# Tuning an antibody Fv against a Lysobacter YerC/YecD protein

An arginine just past the end of a helix stands out at this site: both antibody chains reach it in the starting model. The target is a YerC/YecD family TrpR-related protein from Lysobacter.

Target sequence: MKRRSDGVGEVQEDVLDTLASVIDCLRGPTEVRAFLEDLCTPAELESMTDRWRVVPLLAQGIPYREIHERTHVSVTTIGRVARTLERGAGGYGQALKRSRTVAAK

Starting Fv: VH: EVQLVQSGAEVKKPGASVKVSCKASGYNFKFLFMYWVRQAPGQGLEWIGEIYPNSGSTNFNEKFKSRATLTVDTSTSTAYLELSSLRSEDTAVYYCARLGEVEYWGQGTLVTVSS VL: DIQMTQSPSSLSASVGDRVTITCKASQNIDKYLAWFQQKPGKAPKGLIRSASILQSGVPSRFSGSGSGTDFTLTISSLQPEDFATYYCQQYNSDEETFGQGTKVEIK

Numbering is sequential along each chain, not by an antibody scheme. Every structure and binding effect here comes from computation, not experiment.

## Heavy-chain L32->H and light-chain D94->E

Heavy-chain L32 in CDR-H1 sits against target A59, L96 and V102, while light-chain D94 in CDR-L3 grazes target K97 and R98. In simulations, this variant is predicted to bind far less favorably than the starting design. It has no reliable pose, but polar histidine plausibly suits that hydrophobic patch poorly.

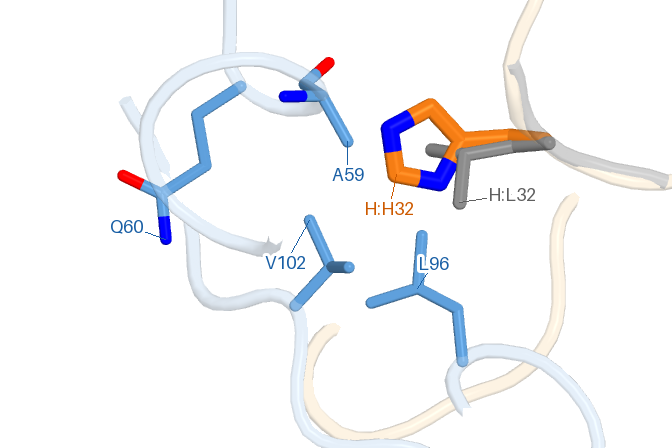
Heavy-chain L32->H overlaid on the earlier pose, with the old side chain gray, the new one orange, and target A59, Q60, L96 and V102 blue. The close-ups each come from a single predicted structure, whose polar contacts are dashed; only those that persist from model to model count as bonds in the text.

## Heavy-chain F33->Y and Y52->H

F33 in CDR-H1 contacts target Q94 and K97, and Y52 in CDR-H2 covers target G93. The predicted hold becomes much looser, with no dependable pose. Glycine leaves helix backbone exposed, which a smaller ring may cover less well.

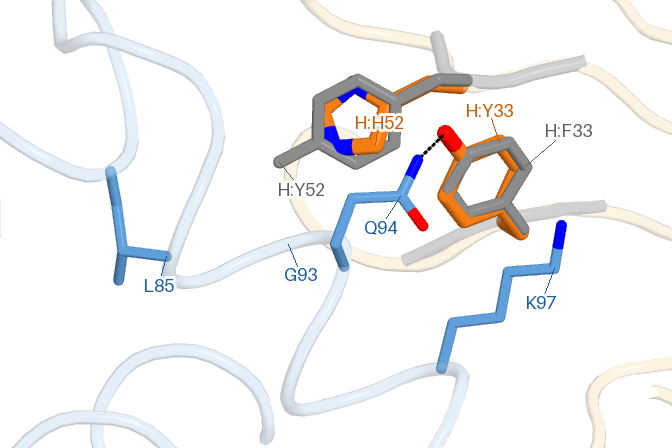
Heavy-chain F33->Y and Y52->H with target L85, G93, Q94 and K97.

## Heavy-chain F31->L and G100->E

F31 in CDR-H1 rests on target A59, L85 and E86, while G100 in CDR-H3 skims target R100 and V102. Following these mutations, the Fv is predicted to bind much more weakly and cannot be placed confidently. Lost aromatic surface or crowding by glutamate could be responsible.

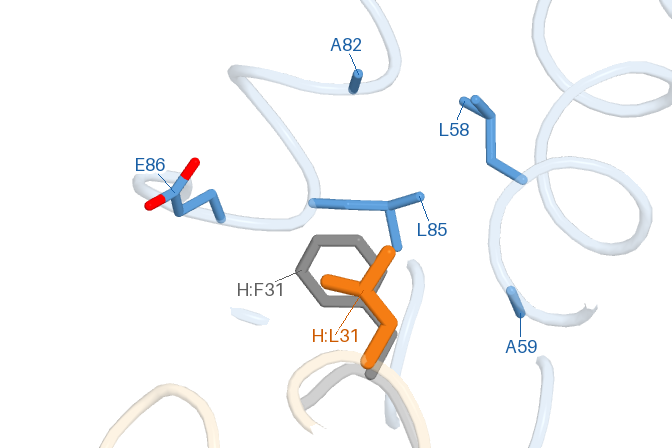
Heavy-chain F31->L with target A59, L85 and E86.

## Heavy-chain Y52->A and light-chain D94->S

Heavy-chain Y52 lies over target G93, and light-chain D94 hardly reaches target K97 and R98. Shrinking both greatly weakens computed binding and leaves the pose uncertain. Both Y52 replacements accompany large losses, suggesting that its ring matters, though neither is made alone.

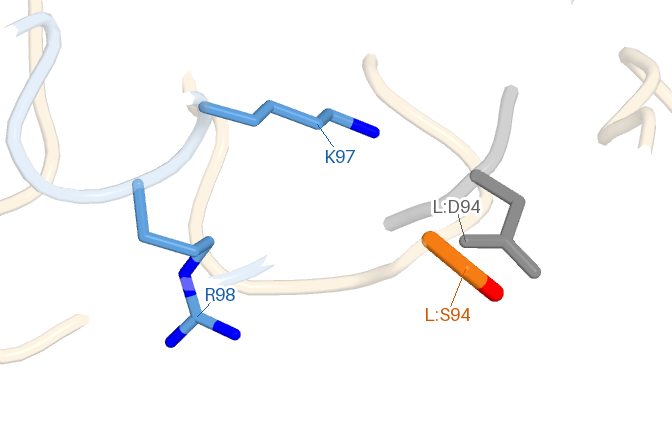
Light-chain D94->S with target K97 and R98.

## Heavy-chain F33->Y and light-chain Y32->F

Heavy-chain F33 touches target Q94 and K97, and light-chain Y32 in CDR-L1 leans on target R98. In simulations of the complex, this variant is predicted to bind more favorably than the starting design, so both mutations carry forward.

Heavy-chain Y33 hydrogen-bonds to target Q94 and still touches K97, while light-chain F32 keeps its contact. The new bond is a plausible source of the gain. It also shifts suspicion for the earlier F33->Y variant's loss toward heavy-chain Y52->H.

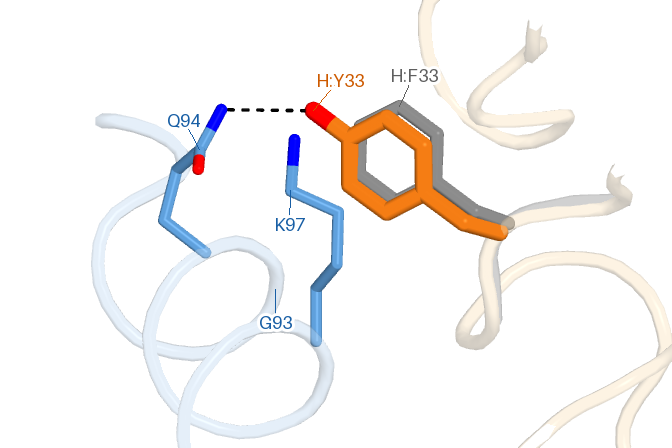
Heavy-chain F33->Y with target G93, Q94 and K97.

## Heavy-chain F31->Y and E101->D

F31 contacts target A59, L85 and E86. E101 in CDR-H3 pairs backbone to backbone with target R100 and V102 and touches T101. The modelled hold is looser than that of the best design so far.

Y31 gains a hydrogen bond to target E86 but leaves A59. D101 keeps the pairing and adds contacts with target V102 and A103, including a bond to A103's backbone. Losing A59 or burying a hydroxyl may outweigh these additions.

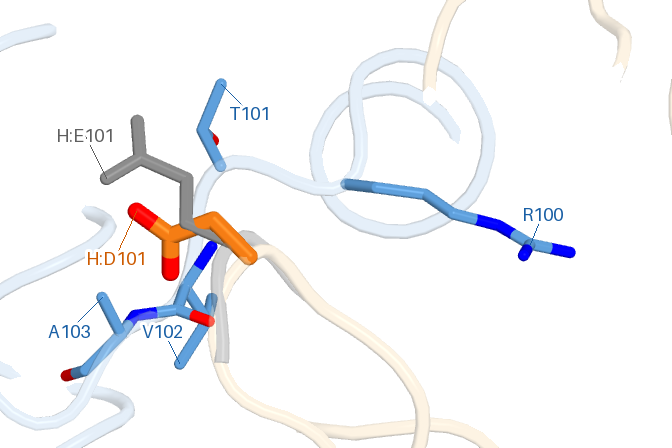
Heavy-chain E101->D with target R100, T101, V102 and A103.

## Heavy-chain L32->Y and light-chain F32->D

Heavy-chain L32 occupies the target patch of A59, L96 and V102, and light-chain F32 lies against target R98. After these mutations, predicted binding is much weaker, and no trustworthy pose emerges. Like histidine, tyrosine may fit leucine's niche badly, while aspartate gives up a flat face for the arginine.

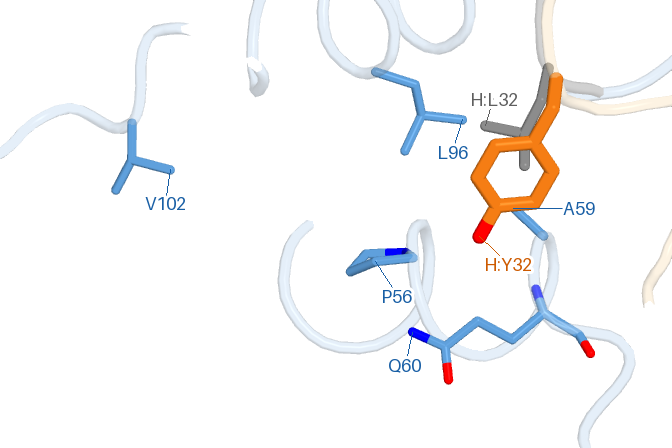
Heavy-chain L32->Y with target A59, L96 and V102.

## Heavy-chain F31->Y and G100->D

F31 meets target A59, L85 and E86, while G100 only brushes target R100 and V102. The pair leaves computed binding about unchanged and is not kept.

Y31 again trades target A59 for a bond to E86. D100 presses against target R100 and V102 and bonds to the backbone of T101 and V102. Losses elsewhere may cancel this: heavy-chain L99 and light-chain R49 stop packing against target R100, and heavy-chain E101 loses its bond to target V102.

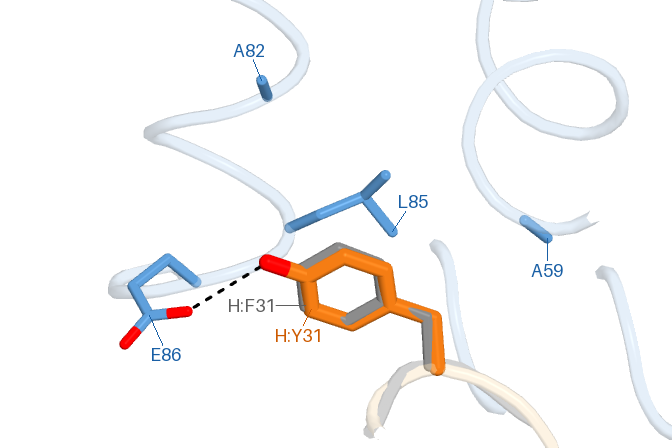
Heavy-chain F31->Y with target A59, A82, L85 and E86.

## Heavy-chain Y35->F and R98->K

Y35 in CDR-H1 grazes target K97 and R100, and heavy-chain R98 in CDR-H3 grazes target V102 and A103. In simulations, the variant is predicted to bind far less favorably than the best design so far and lacks a reliable pose. Such marginal contacts don't explain the drop, but either residue might support the antibody's loop shape.

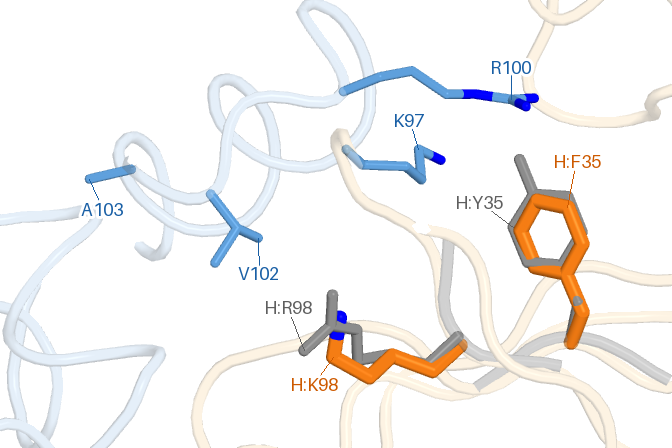
Heavy-chain Y35->F and R98->K with target K97, R100, V102 and A103.

## Heavy-chain Y35->F and light-chain R49->T

Heavy-chain Y35 scarcely meets target K97 and R100, while light-chain R49, a framework residue, contacts target R100. The predicted hold is about the same, and neither mutation stays.

F35 now sits against target K97 and T49 still reaches target R100, though heavy-chain L32 and E101 lose some contacts with the target loop. Since F35 is tolerated here, heavy-chain R98->K looks the likelier cause of the previous loss.

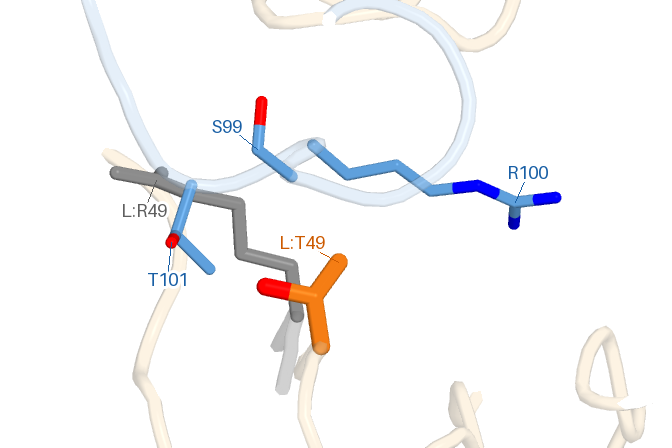
Light-chain R49->T with target S99, R100 and T101.

## Heavy-chain R98->W and light-chain D94->E

Heavy-chain R98 lies at the edge of target V102 and A103, and light-chain D94 just reaches target K97. Following these mutations, the Fv is expected to bind much more weakly.

W98 contacts target V102, E94 finds no steady partner, and target R98 gains a hydrogen bond to light-chain N92 while losing one to light-chain Y91. These shifts hardly account for the loss, which fits a structural role for heavy-chain R98, although E94 may contribute.

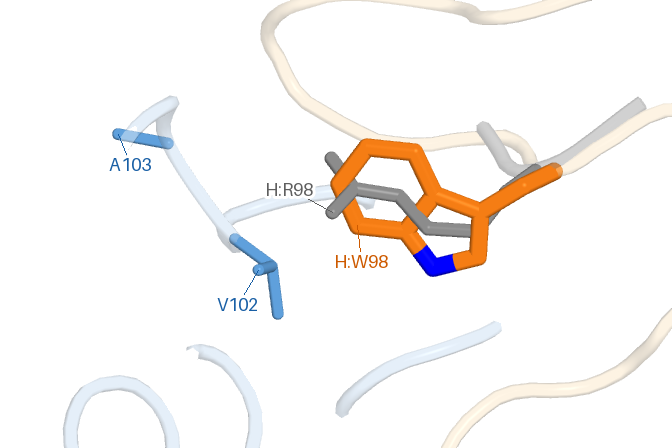
Heavy-chain R98->W with target V102 and A103.

## Heavy-chain G100->D and E101->D

G100 skims target R100 and V102, while E101 pairs with their backbone and touches target T101. Together the mutations greatly strengthen predicted binding, and both carry forward.

D100 nestles against target R100 and V102. D101 bonds to the backbone of target R100, V102 and A103. Heavy-chain L99 gains a backbone bond to target R100, while light-chain Y91 and N92 lose theirs to target R98. Short acidic side chains likely suit this loop's arginine and exposed amides. Neither mutation gives a gain alongside heavy-chain F31->Y, so they may cooperate, or Y31 may mask their benefit.

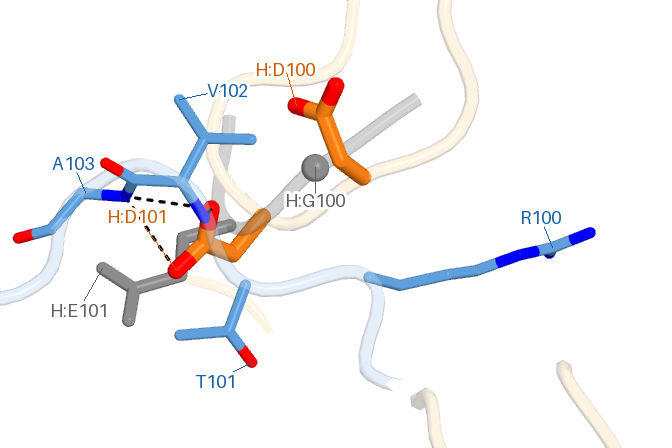
Heavy-chain G100->D and E101->D with target R100, T101, V102 and A103.

## Heavy-chain Y33->I and light-chain S50->D

Heavy-chain Y33 bonds to target Q94 and rests on K97, while light-chain S50 in CDR-L2 brushes target S99. This variant is predicted to bind far less favorably than the best design so far, with no credible pose. Isoleucine lacks both ring and hydroxyl, a likely cost, though the new charge could also hurt.

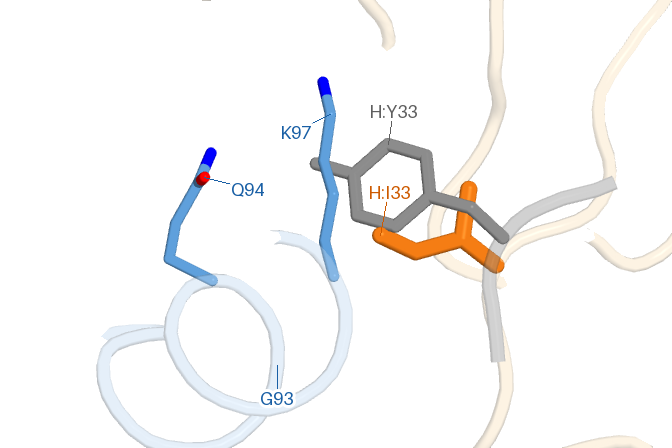
Heavy-chain Y33->I with target G93, Q94 and K97.

## Heavy-chain Y33->F and D100->G

Y33 engages target Q94 and K97, and D100 contacts target R100 and V102. With both reverted, the computed hold is much looser.

F33 touches both partners but cannot hydrogen-bond to Q94, G100 makes only glancing contact, and heavy-chain L99 loses its bond to target R100. New contacts elsewhere apparently don't compensate, so heavy-chain D101 seems insufficient without Y33, D100 or both.

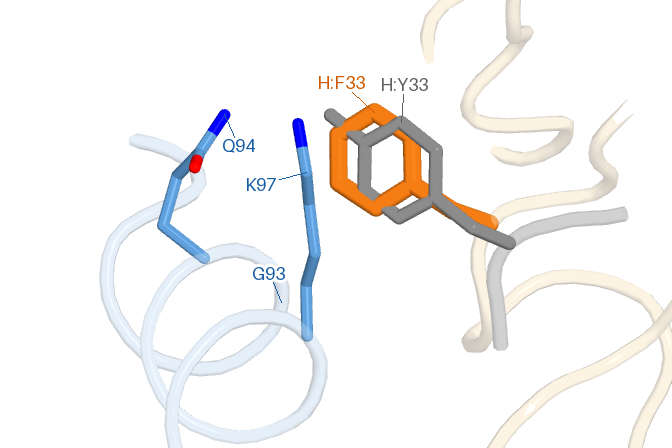
Heavy-chain Y33->F with target G93, Q94 and K97.

## Heavy-chain N28->D and F31->H

N28 in CDR-H1 touches target A59 and pairs with its backbone, while F31 covers target A59, L85 and E86. Following these mutations, predicted binding is weaker. The same contacts persist, so they don't explain it, though greater polarity near the hydrophobic patch may be costly.

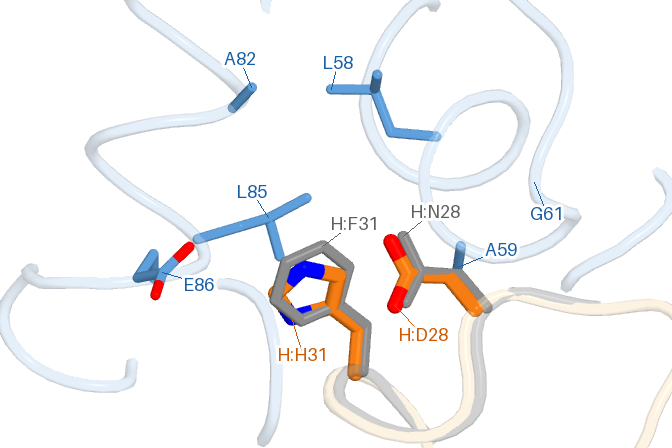
Heavy-chain N28->D and F31->H with target A59, L85 and E86.

## What this target wants from a binder

The best design overall carries heavy-chain F33->Y, G100->D and E101->D plus light-chain Y32->F. It is predicted to bind far better than the start, with a confidently modelled interface.

Final Fv: VH: EVQLVQSGAEVKKPGASVKVSCKASGYNFKFLYMYWVRQAPGQGLEWIGEIYPNSGSTNFNEKFKSRATLTVDTSTSTAYLELSSLRSEDTAVYYCARLDDVEYWGQGTLVTVSS VL: DIQMTQSPSSLSASVGDRVTITCKASQNIDKFLAWFQQKPGKAPKGLIRSASILQSGVPSRFSGSGSGTDFTLTISSLQPEDFATYYCQQYNSDEETFGQGTKVEIK

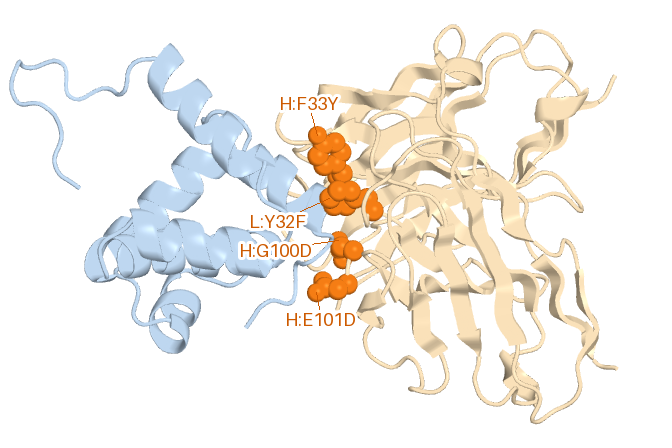
The final complex, with the target pale blue, the binder pale orange and the mutated side chains as orange spheres.

Along the target loop from R100 to A103, the predictions favor aspartates at heavy-chain 100 and 101 together. Light-chain R49, Q89, Y91 and E96 also surround target R100, with E96 now forming its salt bridge there instead of at target K97.

On the helices, the predictions favor heavy-chain F31 and L32 against the hydrophobic patch, heavy-chain Y52 over target G93, and heavy-chain Y33 bonding to target Q94. An aromatic residue at light-chain 32 appears to suit target R98. Heavy-chain K30 and E50 form salt bridges with target E86 and K97 respectively, though neither is varied.

The predictions argue against polar rings at heavy-chain 31 and 32, shrinking heavy-chain Y52, and replacing heavy-chain R98 or light-chain D94 despite their slight contacts. Every variant pairs two mutations, so these single-position preferences remain inferences.